# Design review: a minibinder against a Nudix hydrolase domain

The starting design was a helical minibinder of 82 residues, set against a Nudix hydrolase domain-containing protein. All structures and binding outcomes described here were computed, not measured.

Target sequence: MSAGILLYRIDGAGVLEVWIVHPGGPYWTGKDEAAWSIPKGVYGDDEDPFAVALREFEEECGMTAPAVDYEMLGRFKQPSGKIVTVYAAETAADLAFVGSNTFDLEWPPRSGKVQSFPEVDDARWFPLAVADVKLVKGQRPILARLRERVHAAGRSSAGTPGSGTEDAGK

Starting binder: MEEFDLEKEYEILSKIYEEKGVEELFKYMEKNYSIEDLEYFVRLYKQLKKNKKFFEDNPYLMKVFALIGYFSQKLLEKKKKQ

Co-folded model of the target and the binder:
Amino acid sequence: MSAGILLYRIDGAGVLEVWIVHPGGPYWTGKDEAAWSIPKGVYGDDEDPFAVALREFEEECGMTAPAVDYEMLGRFKQPSGKIVTVYAAETAADLAFVGSNTFDLEWPPRSGKVQSFPEVDDARWFPLAVADVKLVKGQRPILARLRERVHAAGRSSAGTPGSGTEDAGK
Amino acid sequence: MEEFDLEKEYEILSKIYEEKGVEELFKYMEKNYSIEDLEYFVRLYKQLKKNKKFFEDNPYLMKVFALIGYFSQKLLEKKKKQ
Repeated sequence: MSAGILLYRIDGAGVLEVWIVHPGGPYWTGKDEAAWSIPKGVYGDDEDPFAVALREFEEECGMTAPAVDYEMLGRFKQPSGKIVTVYAAETAADLAFVGSNTFDLEWPPRSGKVQSFPEVDDARWFPLAVADVKLVKGQRPILARLRERVHAAGRSSAGTPGSGTEDAGK
Repeated sequence: MEEFDLEKEYEILSKIYEEKGVEELFKYMEKNYSIEDLEYFVRLYKQLKKNKKFFEDNPYLMKVFALIGYFSQKLLEKKKKQ
């Protein structure tokens, strides 16, 4: 079981963007397409998925997750058979990748030298269409669900935010 | 110094296993890898198994590492009995 956070924003041109991360370590150097992920991590049976998602964001991106309204976007089955629970939120926060927790790996191969590498070596905002190319293929349904959610919330032809509700009173 | 492309080696080994089975995999590994190489494969799998994020995010690659680590152990045991 894994839990993760999908932060999004709409830029000044109206483009939907998402915050995604690139895995660190020598196997991932120079691999860009179908290599990125939402920030996420595994959790045990006794853990709260939302609390885990926030913790994994901090560990992987080096900053506290934005204090905004998160909503469960869905539960997504991955190729491994594991379920990723995804919490999404819009944020205006200035996000900048600061650093990440590490893992150990014997590198170079057969060297006997165990080295530490960051779990995440880059994190950025990308337009949704670009993120769709960069994400591991098993996560593309997550972006499709976000697109549907944002469209429904912000693209109602009759329910544009603010229409007919500003100081109309009762 | 030797040029060791771990990803390429695992592609070769995985293909042999899928198409030819365990005995052909053992023959290939016995012929092409030293005891030190086989010991390295075992250590690598143990290290990657501890990294649950790597395992979860890369299920195909982790399956290949598990296969190679498991068969490396079996081949090392076979060599001790000879």

The binder's third helix lay along target residues 103 to 110. There, binder D37 and R43 formed salt bridges with target R110 and E106, respectively, while binder Q47 hydrogen-bonded to the backbone of target E106. On the fourth helix, K53 paired with target E60, and E56 and D57 with target K40. Binder N58 and P59 rested on target W28 and S80, respectively, and near the N-terminus, binder F4 lay against target P109 and R110.

## E7D, Y10F, N58H and L75V

Together, the E7D, Y10F, N58H and L75V replacements enhanced predicted affinity, and this candidate became the incumbent, the design on which further replacements were made. In the first helix, the shorter D7 kept the salt bridge to target K31 and added a hydrogen bond to target Y27, which binder F10 grazed. Loop residue H58 stayed on target W28, now joined by binder L61, while V75 made no lasting contact. No single replacement could be credited.

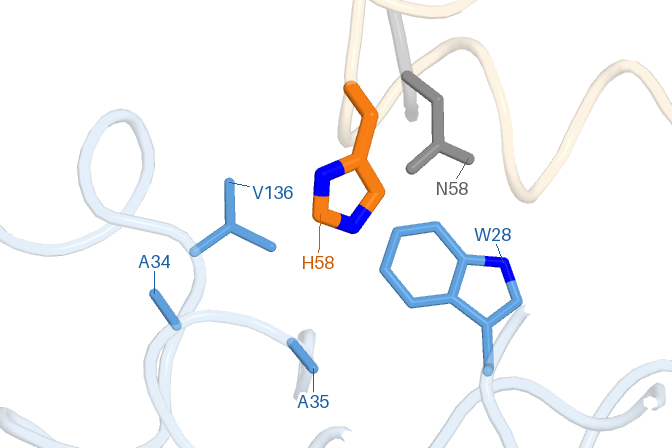
N58H beside target W28, A34, A35 and V136, with the old side chain in gray, the new one in orange and target residues in blue. Here and below, any dashes link polar atoms that lie close in one sampled model; the description keeps to bonds found in a majority of the models.

## L61M

Under L61M, computed affinity moved downward, and the incumbent stood. Leucine, in the fifth helix, had touched both target Y27 and W28, whereas the more flexible methionine reached only W28. That difference alone did not establish the cause.

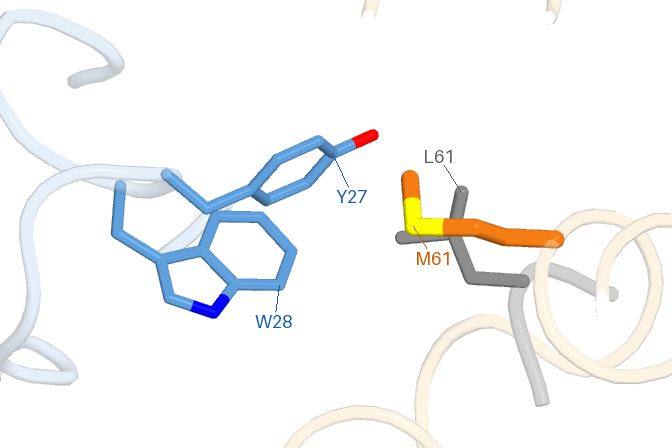
L61M beside target Y27 and W28.

## E56Q

Taken alone, E56Q gave a candidate predicted to bind about as tightly as the incumbent, and it was not kept. The neutral amide stayed against target V42 but gave up the salt bridge to target K40 and the hydrogen bond to target S2. Those polar links from the fourth helix apparently contributed little on balance.

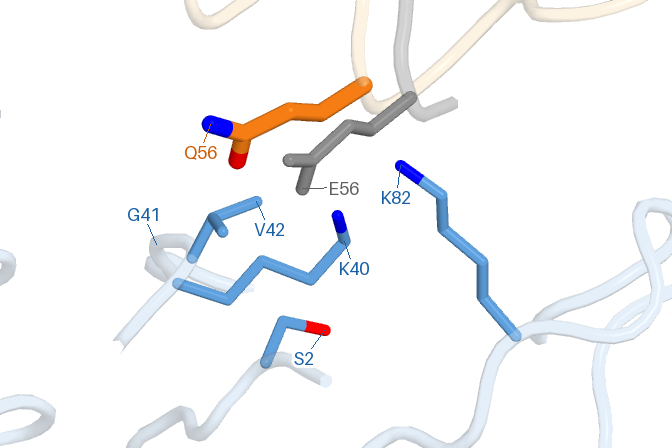
E56Q with target S2, K40, V42 and K82.

## P59F

With P59F, modelled binding came out stronger, and the candidate became the incumbent. Proline, at the start of the fifth helix, had touched only target S80, while phenylalanine covered target P79 as well. Nearby, binder H58 gained a hydrogen bond to the backbone of target A35, binder D57 settled against target S37, and binder E56 exchanged target S2 and K40 for K82. The benefit may have come from the larger side chain, or from local adjustment once proline no longer constrained the backbone.

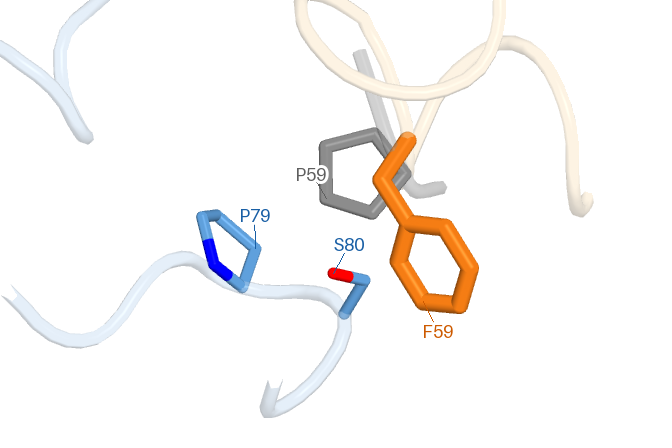
P59F beside target P79 and S80.

## D7W

Incorporating D7W was predicted to reduce affinity sharply, so D7 stayed. Tryptophan spread over target Y27, W28 and K31 and hydrogen-bonded to the Y27 backbone, but the salt bridge to K31 disappeared. Farther away, binder F4 lost target R110, and binder K53 lost its hydrogen bond to target S37. The bulky ring may have made its contacts by shifting the rest of the binder.

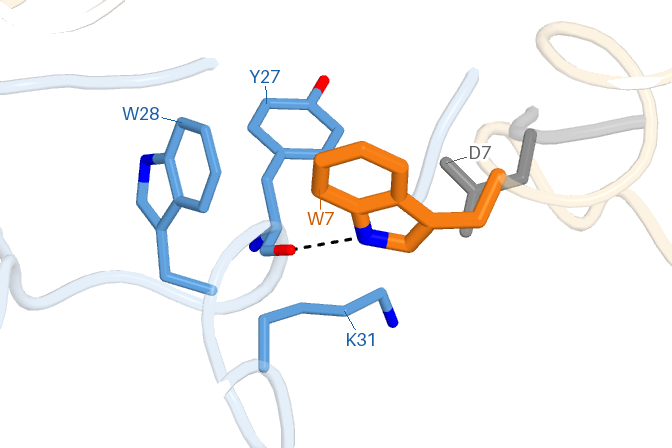
D7W with target Y27, W28 and K31.

## N51M, E56D, H58N and F71L

The N51M, E56D, H58N and F71L replacements greatly reduced predicted affinity and were dropped. Binder M51 kept target F103 but lost E119, and binder N58 kept target W28 but lost V136 and the A35 backbone bond. Binder D56 paired with target K40 and K82, while position 71 remained off the interface. Binder K53 also lost its hydrogen bonds to target S37 and I38. These losses plausibly outweighed the added charge pairing, though the responsible replacement was not isolated.

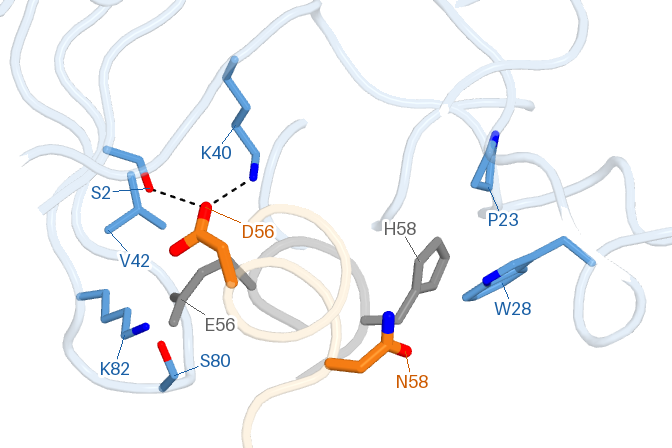
E56D and H58N among target S2, W28, K40, V42 and K82.

## D37F, L44N, F54M and Y60F

Under D37F, L44N, F54M and Y60F, computed affinity fell steeply, and the incumbent remained. The candidate could not be placed reliably on the target, so its contacts were unknown. In the incumbent, D37 had paired with target R110, L44 had brushed target L105, F54 had rested on target W28 and Y60 on target P79. Removing the charge at position 37 was one plausible cause among several.

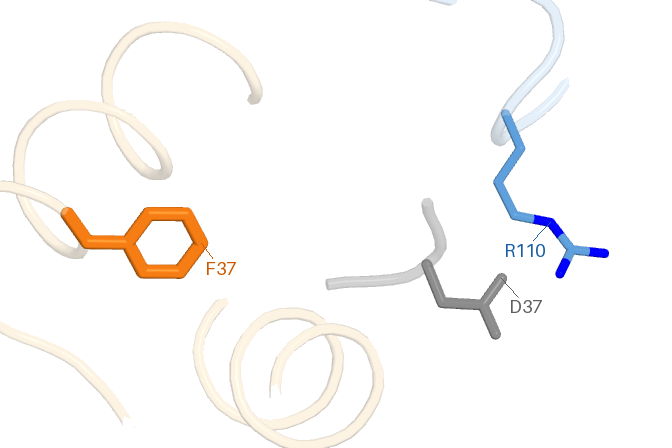
D37F near target R110, with the candidate laid onto the earlier design's pose.

## L61E

Taken alone, L61E was predicted to give tighter binding, and this candidate became the incumbent. Glutamate kept contact with target W28 and let go of target Y27. Binder F54 now met that tyrosine and binder K53 reached target E119, although some contacts lapsed, including the hydrogen bond from binder D7 to target Y27. Methionine had also touched only target W28 and fared worse, so the direct contacts did not explain the gain. The surrounding adjustments may have mattered more.

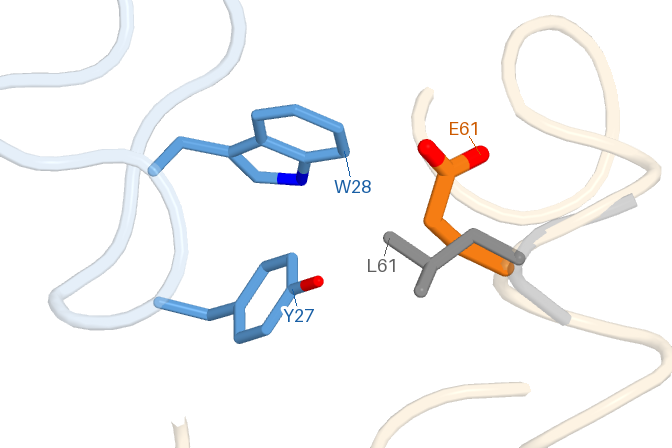
L61E beside target Y27 and W28.

## D37N, Y40F, K53E and E61Q

With D37N, Y40F, K53E and E61Q, predicted binding came out far weaker, with no dependable bound arrangement, and the candidate was set aside. D37N removed the charge facing target R110, and K53E put an acid where lysine had paired with target E60, inviting repulsion. Either could have been costly, but neither was separated from the loss of the binder's Y40 hydroxyl or E61 charge.

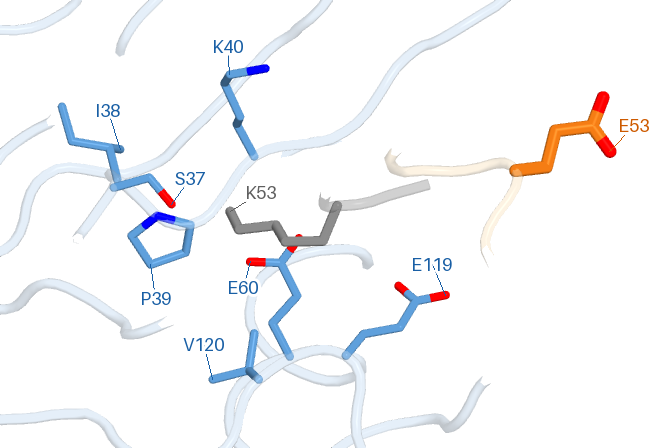
K53E near target S37, I38, E60 and E119, with the candidate laid onto the earlier design's pose.

## F4Y, L6W, D57N and F59N

Incorporating F4Y, L6W, D57N and F59N reduced modelled affinity severely, and none was retained. Binder Y4 kept target P109 but not R110, and position 6 moved from target W107 to Y27. Binder N57 replaced the salt bridge to target K40 with a hydrogen bond and lost target Q139, while binder N59 no longer reached target P79. The damage may have been spread over several patches.

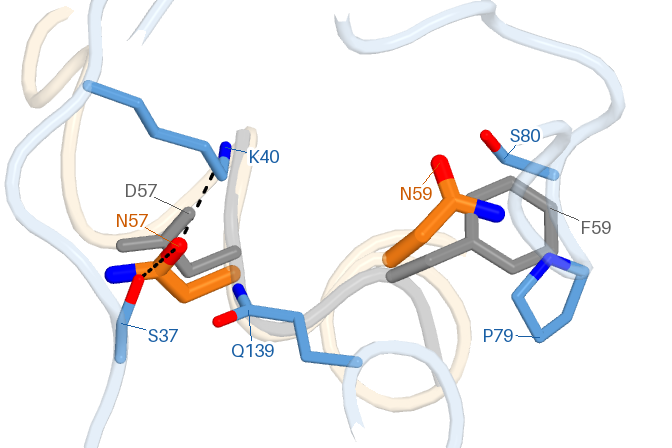
D57N and F59N with target S37, K40, P79, S80 and Q139.

## H58F

The H58F replacement reduced predicted affinity, so histidine stayed. Phenylalanine retained target W28 and A35 and added target P23 and V136, but the hydrogen bond to the A35 backbone was gone. A ring able to hydrogen-bond seemed to suit this loop better than broader hydrophobic contact.

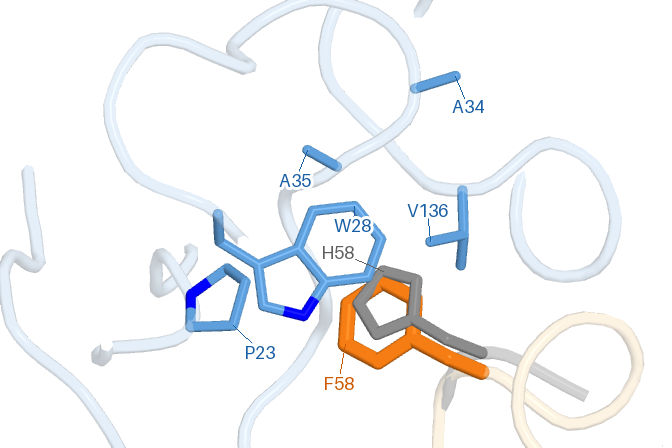
H58F among target P23, W28, A35 and V136.

## K53R

Under K53R, computed affinity moved downward, and lysine was retained. Arginine preserved the salt bridge to target E60 and the hydrogen bond to target S37, and it reached target P23. It lost the backbone bond to target I38 and the contact with target E119. Positive charge alone appeared insufficient, perhaps because lysine's compact tip fitted where the broad guanidinium group could not.

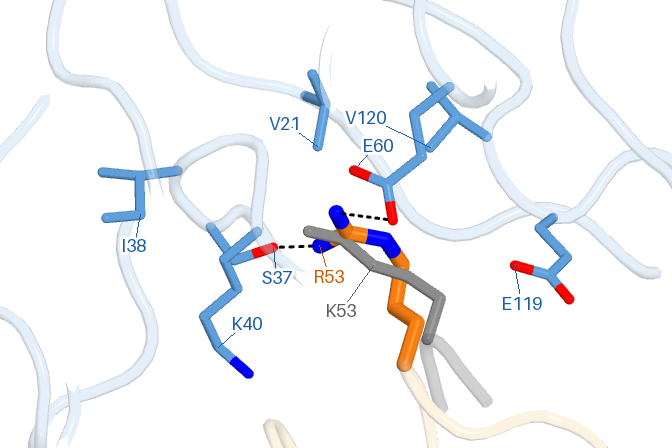
K53R among target S37, I38, E60, E119 and V120.

## F4Y

Taken alone, the F4Y candidate was expected to bind less tightly than the incumbent and was not kept. Phenylalanine had lain against target P109 and R110, but tyrosine held no stable contact, and binder E36 also came away from target R110. The added hydroxyl may have been hard to accommodate against this loop.

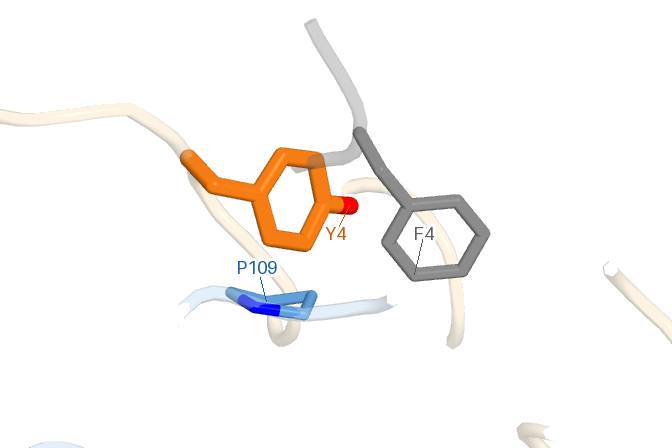
F4Y near target P109, with the old binder laid onto the new pose.

## E36Q

With E36Q, predicted binding came out about equal, leaving the incumbent unchanged. Glutamate, in the third helix, had leaned on target R110 without forming a salt bridge, and glutamine only skimmed it. The lack of a charge pair to break may explain the tolerance.

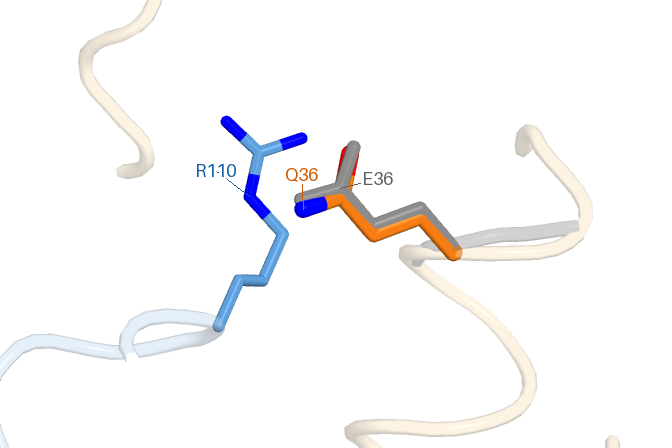
E36Q beside target R110.

## F59R

Incorporating F59R did not appreciably alter computed affinity, and F59 remained. Arginine lost the packing against target P79 and S80 and sat near the like charge of target K82, so the contacts did not account for the outcome. The result suggested that the earlier P59F gain owed more to removing proline than to adding an aromatic ring.

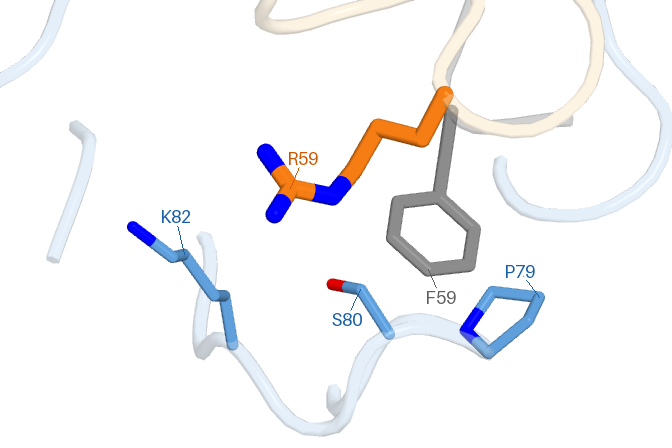
F59R with target P79, S80 and K82.

## Q47N

The Q47N replacement greatly reduced predicted affinity and was discarded. Glutamine had lain against target L105 and E106 and hydrogen-bonded to the E106 backbone. Asparagine offered the same amide on a chain one methylene shorter, lost that bond and only grazed target D104 to E106. Reaching this strand apparently required the extra length.

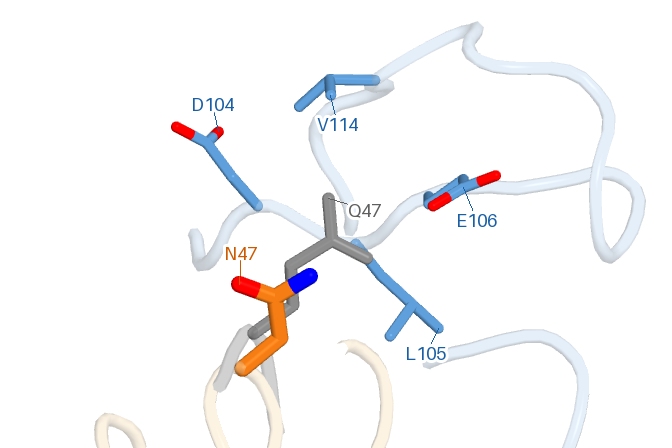
Q47N beside target D104, L105, E106 and V114.

## D7T

Under D7T, modelled affinity barely moved, and the incumbent kept D7. Threonine replaced the salt bridge to target K31 with a hydrogen bond and close packing against the same lysine. Set beside the tryptophan result, this suggested that a modest, polar side chain mattered more here than charge.

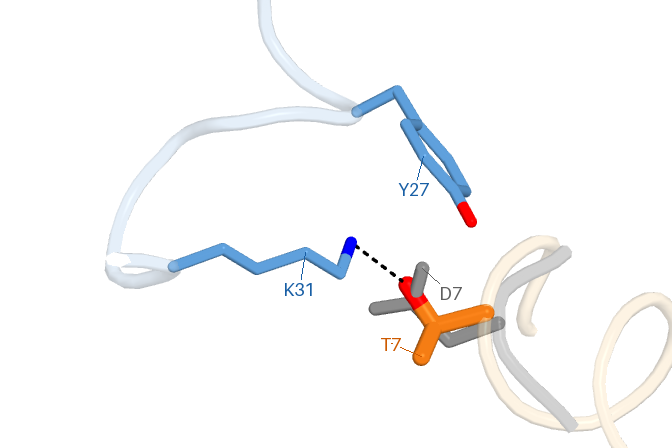
D7T beside target Y27 and K31.

## D37A

Taken alone, the D37A candidate was predicted to bind far less tightly and was rejected. Alanine still touched target R110 but could not form the salt bridge, and renewed links from binder E56 to target S2 and K40 did not compensate. This pointed to the charge pair as a major support, consistent with the poor outcomes of the candidates containing D37F and D37N.

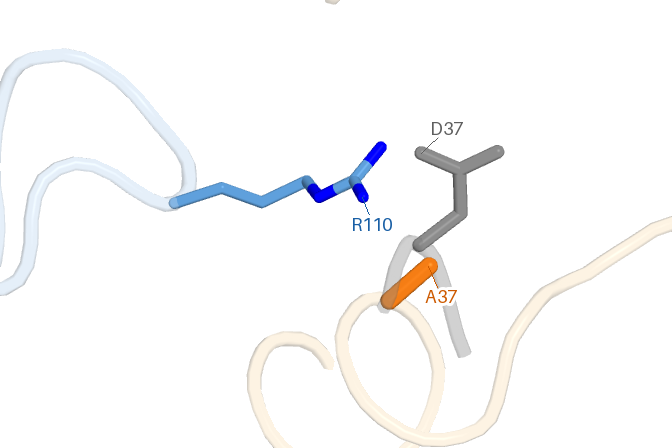
D37A beside target R110.

## The final design

The best design was the incumbent established by L61E, which carried E7D, Y10F, N58H, P59F, L61E and L75V. It was predicted to bind far better than the starting design, and its interface was modelled with confidence.

Final binder: MEEFDLDKEFEILSKIYEEKGVEELFKYMEKNYSIEDLEYFVRLYKQLKKNKKFFEDHFYEMKVFALIGYFSQKVLEKKKKQ

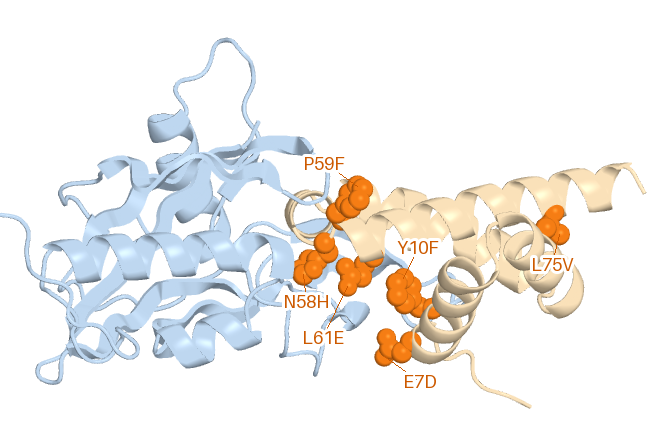
The final complex, with the target in pale blue, the binder in pale orange and side chains that differ from the start as orange spheres.

## What the predictions favored

The clearest preferences lay at polar contacts present from the start: aspartate at binder position 37 for target R110, glutamine at 47 to reach the backbone of target E106, and lysine at 53 for target E60, S37 and I38. The predictions also favored phenylalanine at 4 against target P109 and R110, histidine at 58 beside target W28 and A35, and glutamate over leucine or methionine at 61. Binder Y40, R43, F54 and D57 also sat in the interface, but none was tested alone.

There was more freedom elsewhere in the binder. Positions 36 and 56 accepted glutamine, position 7 accepted aspartate or threonine, and position 59 did about as well with arginine as with phenylalanine. The predictions argued against proline at 59, tryptophan at 7, removing the charge at 37 and shortening the side chain at 47. They also disfavored the seemingly mild F4Y, K53R and H58F, and extra packing did not appear to make up for the loss of well-placed polar contacts.